Editing a minibinder against a mycobacterial carrier domain

The starting design was a helical minibinder of 92 residues, modelled against a carrier domain-containing protein from Mycobacteriaceae.

Target: MNPLDQAILSVIASLAPDHMAPVTVDSYLVDDLGYDSPRKMELVAALENRLQMRLKDPEIPLETVGEVIGWVSRHVGETA

Starting binder: SSAAELARALESVIRVFFPPEEYREFVRAGGGGRRPSREALEIALRHFERLLEALRERAAEGRDSERIRESIAMLERLIEEIRREIERIDAA

In silico complex, binder last:
Amino acid sequence: MNPLDQAILSVIASLAPDHMAPVTVDSYLVDDLGYDSPRKMELVAALENRLQMRLKDPEIPLETVGEVIGWVSRHVGETA
Amino acid sequence: SSAAELARALESVIRVFFPPEEYREFVRAGGGGRRPSREALEIALRHFERLLEALRERAAEGRDSERIRESIAMLERLIEEIRREIERIDAA
């Protein structure tokens, strides 16, 4: 797992109310990690702060950790 | 500033950030059209007020940022627009 993915996972895990299972790319933000609407907004803010970059709102719901990683990775490619 | 612009802004936030069942409730009530129904506006208002309160609580705990402050301001603006549209509908 590359350093960017590890940083994203770390942020996702740190904000998750439920820590019962290991966080994987297949983990569901809501059903597995306990996210709600405010935590999803906080996640975007936390990722911006960790990565020191602005992230545009997603166009579709991000349901899994892998979808979050993919969404963030698109922004990194654009700003690099 | 128009009812269609409000409808698009509400749907964008609800689709992305709310649970699927809440999004379906909003759409079924007529939220996905050019002019949201009164019922769809009430659904959005209820959920946005709860979300705004939750974000304000996180900001008060020191978990704020420019992004969080922008989100709070956005929700405040949308809530005011929802209330004005409900008033317009009720005034006939």

The binder sat across the target's helical stretch from S37 to N49 and the loop after it. From binder helix 1, V16 rested on target P58 and I60, while F17 lay against target K40 and M41 and made a backbone hydrogen bond to target S37. Binder L51, A54, L55 and R58, on helix 3, gathered around target P38, and binder R58 and R63 paired with target E42. Helix 4 brought I68 to target E42 and A45, R67 to target E48 and D57, and E70 to target R54.

Nothing here was measured: all structures and binding effects were computed. Every edit was to the binder, and each candidate was compared with the running best, initially the starting design.

1. For F17N, L51E and S71Y, the model expected binding to fall sharply, and it could not place the binder reliably. Binder F17 and L51 had both covered target M41, which S71 only grazed. An amide and an acid probably made poor partners for that greasy side chain, though the added tyrosine could also have contributed.

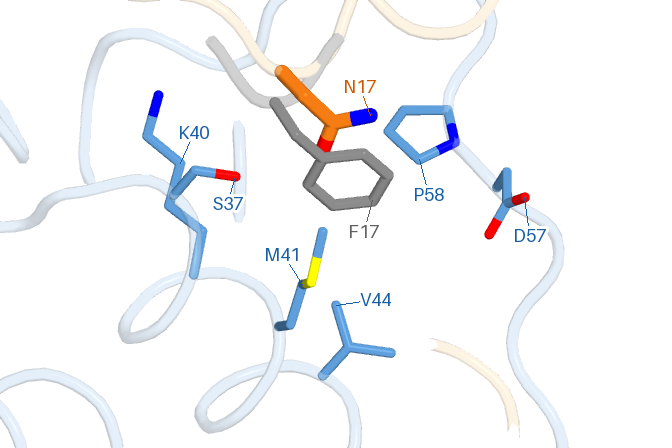
F17N near target S37, K40 and M41, with the old side chain in gray, the new one in orange and target residues in blue. Dashes in these pictures mark polar contacts in a single prediction; a bond that most other predictions lack is treated as absent in the text.

2. The candidate with F17M and R63W came with a large predicted loss of affinity and no dependable binding geometry. Methionine kept binder position 17 hydrophobic but lacked the flat ring that had lain on target K40 and M41. Tryptophan could not reproduce the salt bridge from binder R63 to target E42. Either loss might have mattered.

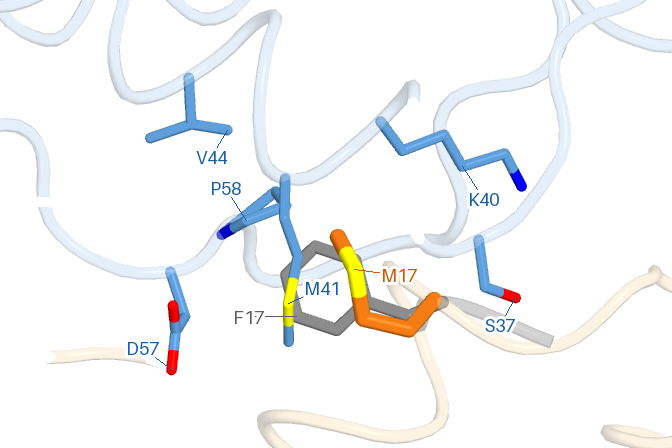
F17M beside target S37, K40, M41 and V44.

3. With F17L, L51A and I68A, predicted binding went far down, and the binder's position became uncertain. Each edit shrank a hydrophobic side chain, over target K40 and M41, target P38 and M41, and target E42 and A45 respectively. Staying nonpolar was apparently not enough when so much bulk went at once.

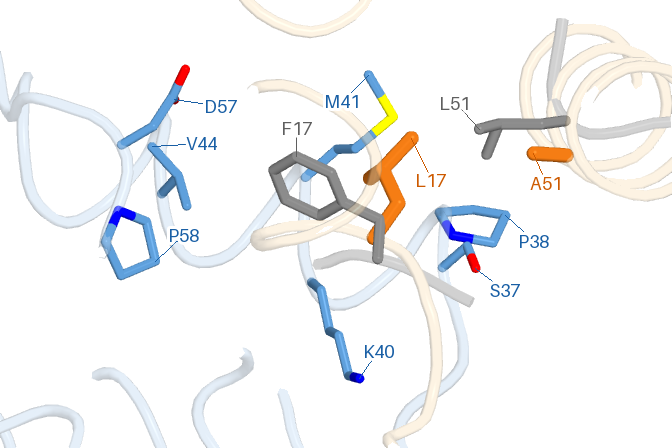
F17L and L51A around target S37, P38, K40 and M41.

4. When the binder carried F17E, L55F and R67E, its predicted affinity fell steeply, with no trustworthy complex to inspect. Glutamate at binder position 67 would have faced target E48 and D57, the acids that arginine had paired with, so repulsion was plausible. The other edits put charge beside target M41 and extra bulk beside target P38.

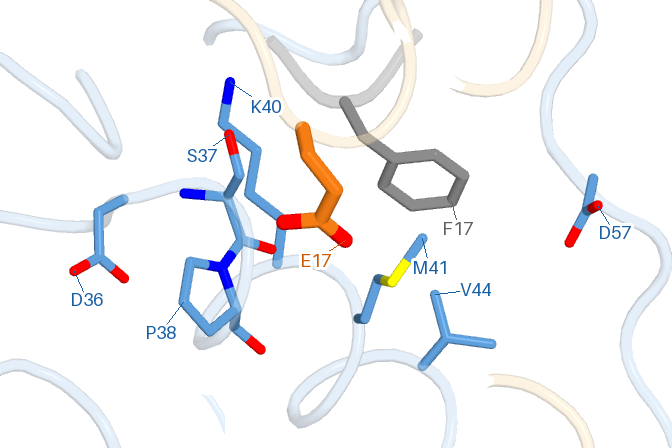
F17E laid onto the earlier design's pose, near target S37, K40 and M41.

5. Grafting R58H and E70H onto the running best loosened its modelled grip and left the docking unresolved. Binder R58 had formed a salt bridge with target E42, and binder E70 with target R54. Histidine, mostly neutral at physiological pH, was unlikely to replace either pairing.

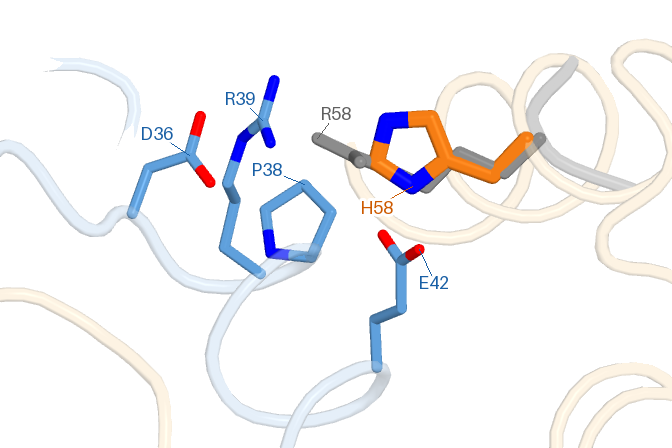
R58H laid onto the earlier design's pose, near target P38, R39 and E42.

6. The V16I, F18Y and E87R variant showed poorer predicted binding. Binder I16 kept target P58 and I60 and reached P61 as well, while binder Y18 settled against target S37, which phenylalanine had only brushed. Binder position 87 stayed clear of the target. These added contacts did not explain the decline.

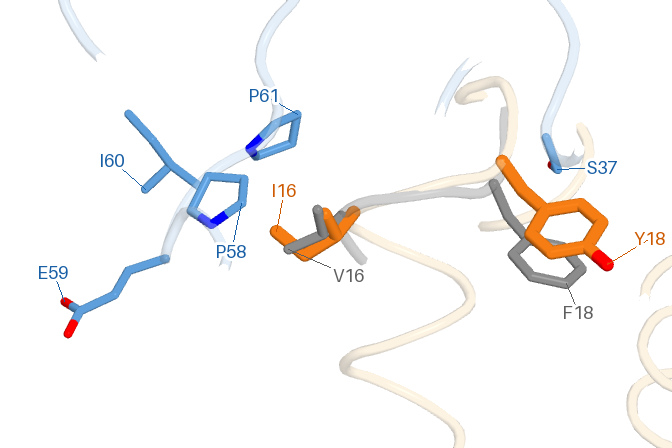
V16I and F18Y with target S37 and the P58 to P61 loop.

7. For R50E and R58I, the model expected binding to rise, and this candidate became the running best. Binder R58 had paired with target E42 but also sat near the positive target R39. Isoleucine still touched E42 without that repulsion, which may have outweighed the lost salt bridge. Binder position 50 made no lasting contact, although its charge reversal could have helped indirectly. Binder E66 also gained a salt bridge to target R54.

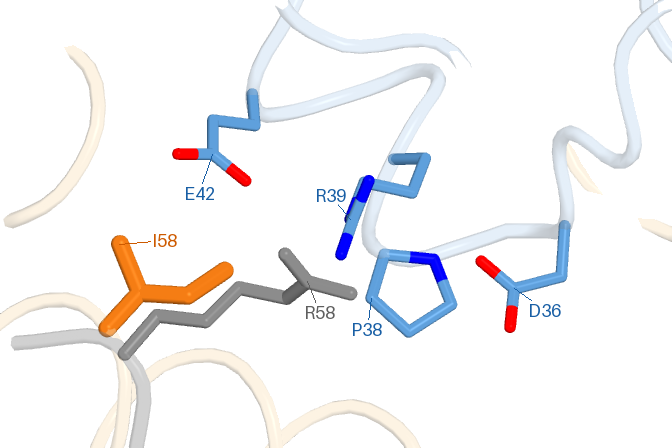
R58I near target P38, R39 and E42.

8. V13I, A54G and S71N together gave a predicted affinity gain and were carried forward. Binder N71 leaned on target M41 more firmly than serine had, whereas binder I13 still only skimmed it. Binder G54 eased off target P38 while binder I58 made contact there, suggesting a closer fit. Binder V16 picked up target E59, but binder E66 lost target R54 and binder R67 lost target V44. No edit could be credited alone.

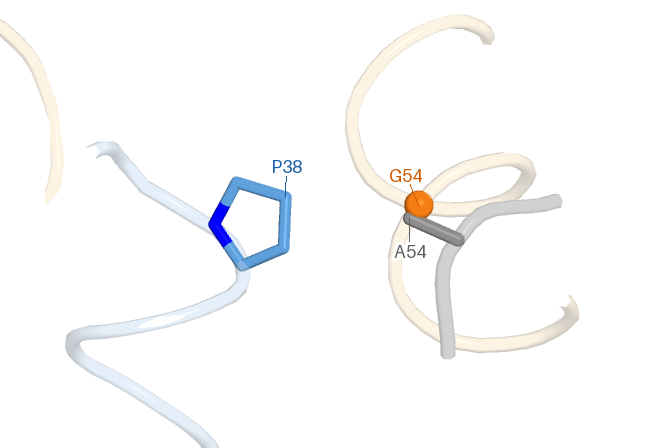
A54G next to target P38.

9. With R15F, L51K and L55F, computed binding went down a long way, and no convincing arrangement emerged. Binder L51 and L55 had enclosed target P38 and M41, so lysine probably brought charge into a nonpolar patch, and phenylalanine may have crowded it. Binder R15 had only skirted the target loop from E59 to P61.

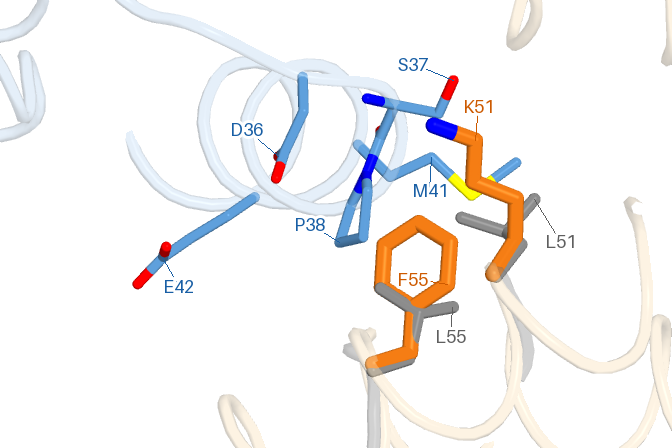
L51K and L55F laid onto the earlier design's pose, around target P38 and M41.

10. When the binder carried V16M, R67K and E70Q, its predicted affinity fell. Binder K67 kept the salt bridge to target E48 but lost the one to target D57 and the hydrogen bond to the target's L55 backbone, as might be expected without arginine's broad guanidinium group. Binder Q70 let go of target R54. Binder M16 traded target E59 and I60 for V44, D57 and W71. New hydrogen bonds from binder S12 and R15 to the target loop evidently did not compensate.

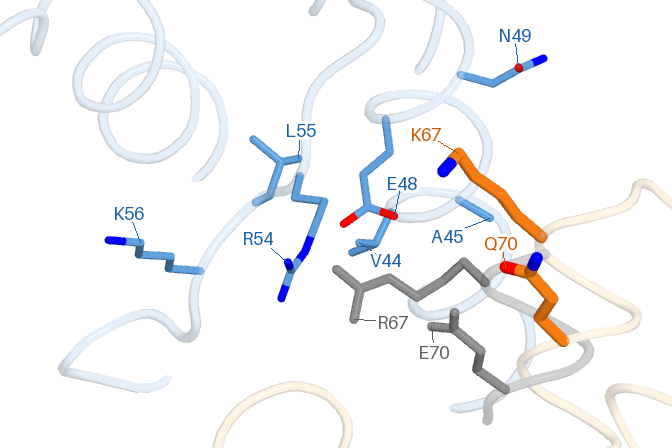
R67K and E70Q near target E48, N49, R54 and L55.

11. Grafting L10I, H47L and R84E onto the running best improved its modelled grip, so all three were kept. None of these positions held a steady contact with the target before or after, and the only addition was binder F18 resting on target S37. Changes in the binder's own packing or charge might have been responsible, but the contacts offered little explanation.

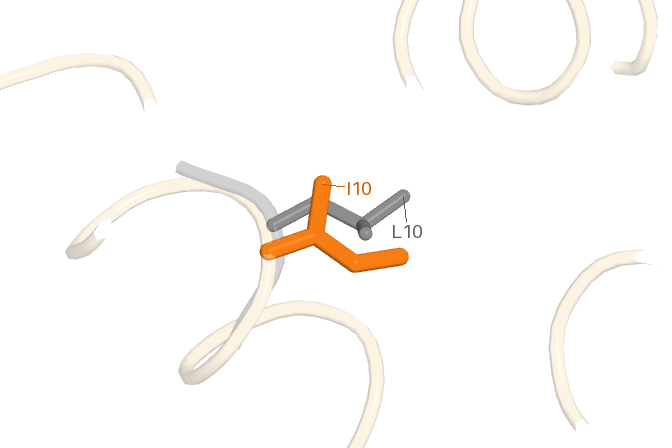
L10I, with no target residue close enough to be drawn.

12. The F17G, R67N and I68Y variant showed much poorer predicted binding and could not be positioned with confidence. Glycine removed the binder's ring from target K40, M41 and D57. Asparagine lacked the reach and charge of binder R67 for target E48 and D57, and tyrosine may have been too large for the place binder I68 had filled over target E42 and A45.

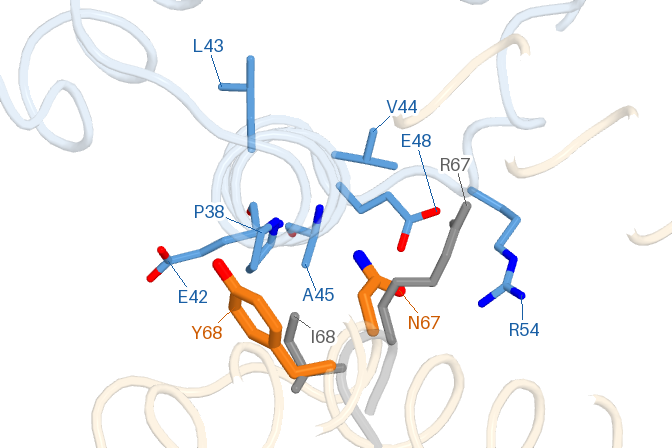
R67N and I68Y laid onto the earlier design's pose, near target E42, A45, E48 and R54.

13. For I13A, V16L and I58K, the model expected binding to drop heavily, and it found no reliable placement. Lysine returned a positive charge to binder position 58, presumably near target R39. Leucine changed the shape that binder V16 had presented to target P58, E59 and I60, and alanine withdrew bulk near target M41. Their separate effects were unknown.

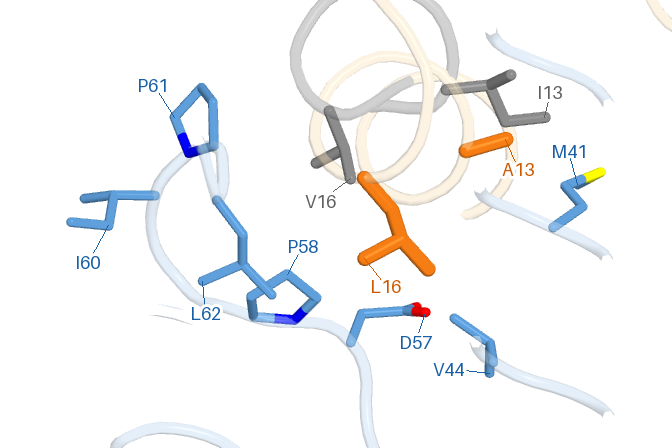
V16L and I13A near target M41, P58 and I60.

14. V16I with I58R led to a predicted loss of affinity. Binder R58 regained its salt bridge to target E42, but came close to target R39 again and gave up target P38. Binder I16 once more extended to target P61. This fitted a preference for isoleucine at position 58, although V16I had also been in candidate 6 and could have been the costly edit.

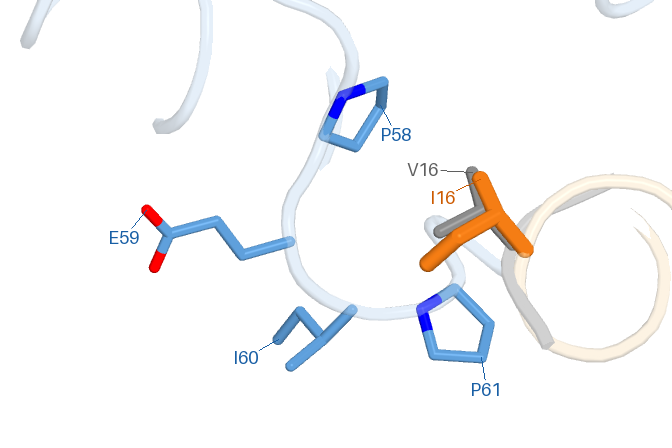
V16I against target P58, E59, I60 and P61.

15. With I58V and E70P, predicted binding went down markedly. The shorter binder V58 touched target R39 and E42 but no longer P38. Proline removed binder E70's salt bridge to target R54 and probably distorted helix 4, since it cannot donate a backbone hydrogen bond. Binder V16 also slipped off target E59 and I60, and binder F17 exchanged target D57 for V44.

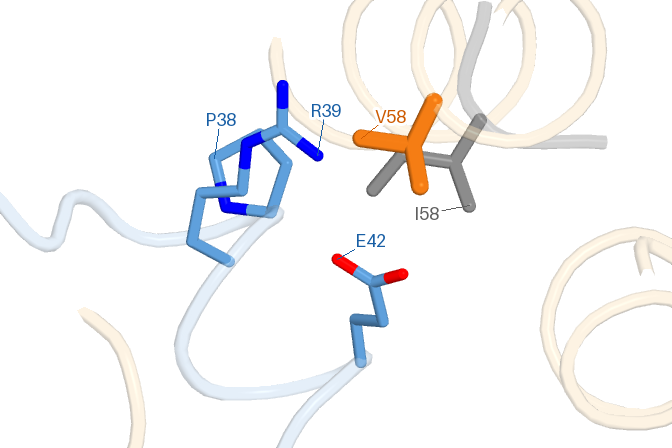
I58V beside target P38, R39 and E42.

16. When the binder carried S65N and R67T, its predicted affinity fell substantially. Binder T67 retained only target A45, losing arginine's salt bridges to target E48 and D57 and its hydrogen bond to the target's L55 backbone. Binder S65 had hardly met target A45 and N49, and asparagine made no lasting contact, so R67T looked the likelier cause. Binder V16 again lost target E59 and I60.

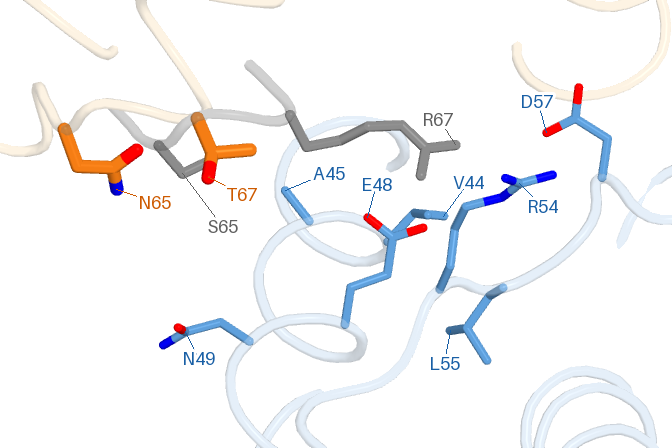
R67T and S65N near target A45, E48, N49, L55 and D57.

17. Grafting R63T, R67M and E70Y onto the running best greatly loosened its modelled grip. These edits removed the binder's salt bridges to target E42, to target E48 and D57, and to target R54, respectively. Binder M67 touched only target A45, suggesting that length could not stand in for charge and hydrogen bonding. A new pairing of binder E61 with target R39 was apparently too little to make up the difference.

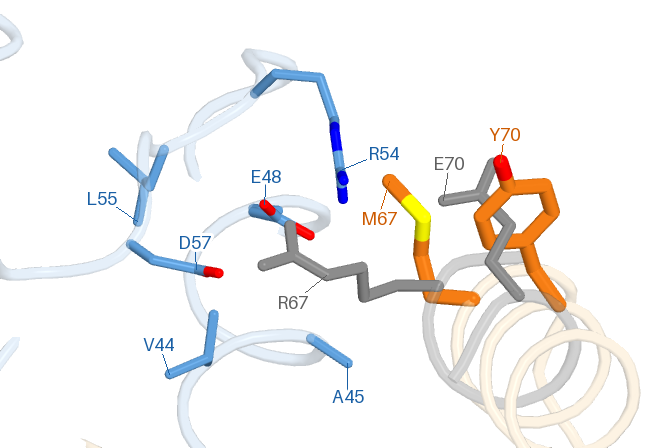
R67M and E70Y near target A45, E48, R54 and D57.

18. The F17H, L51F and L55N variant showed far poorer predicted binding, with its position on the target left in doubt. All three binder residues had touched target M41. Histidine offered a smaller, more polar ring, phenylalanine added bulk and asparagine replaced a hydrocarbon with an amide, which together probably spoiled the hydrophobic fit.

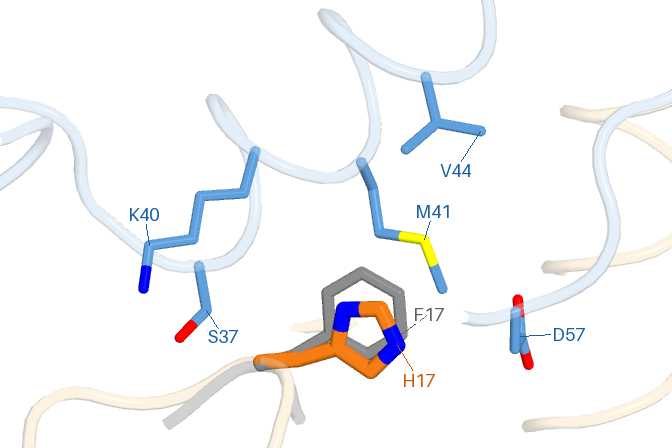
F17H beside target S37, K40, M41 and D57.

19. For L51Y, I58M and S65Y, the model expected binding to fall a great deal. Yet binder Y51 still met target S37, P38 and M41, and binder M58 still met target P38 and E42. Binder Y65 even added a hydrogen bond to target E42, while binder I68 shifted from that residue to target M41. Crowding was possible, but the contacts did not account for the size of the loss.

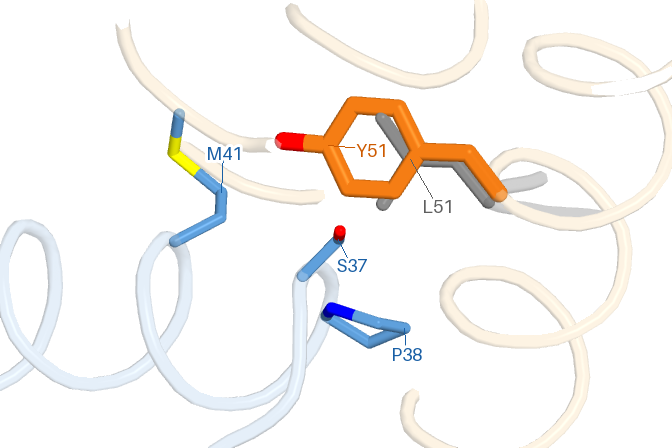
L51Y against target S37, P38 and M41.

The best design overall was candidate 11, with a confidently modelled interface and much better predicted binding than the start. It carried L10I, V13I, H47L, R50E, A54G, R58I, S71N and R84E.

Final binder: SSAAELARAIESIIRVFFPPEEYREFVRAGGGGRRPSREALEIALRLFEELLEGLREIAAEGRDSERIRENIAMLERLIEEIREEIERIDAA

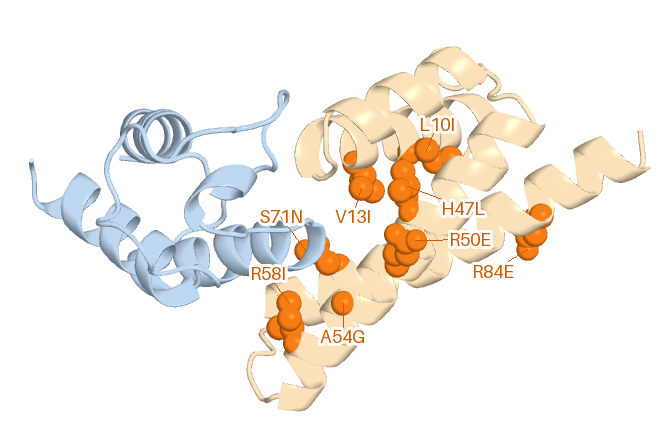
The whole final complex, with the target in pale blue, the binder in pale orange and side chains that differ from the start as orange spheres.

Because the edits came in groups, the preferences at individual positions remained inferences. The predictions favored a snug hydrophobic cover for target P38 and M41, built from binder F17, L51 and L55, with N71 alongside. Every candidate that replaced F17, L51 or L55 fared far worse. They also favored a compact valine at binder position 16 against the target's P58 to I60 loop, and isoleucines at binder positions 58, over target P38 and E42, and 68, over target E42 and A45.

Around that patch, the predictions favored complementary charges: binder R63 for target E42, binder E70 for target R54, and binder R67 for target E48, D57 and the L55 backbone, a role that lysine filled only in part. They argued against charged or oversized side chains in the hydrophobic center, a positive charge at binder position 58 beside target R39, and proline within helix 4. Extra contacts alone were no guarantee of better predicted binding.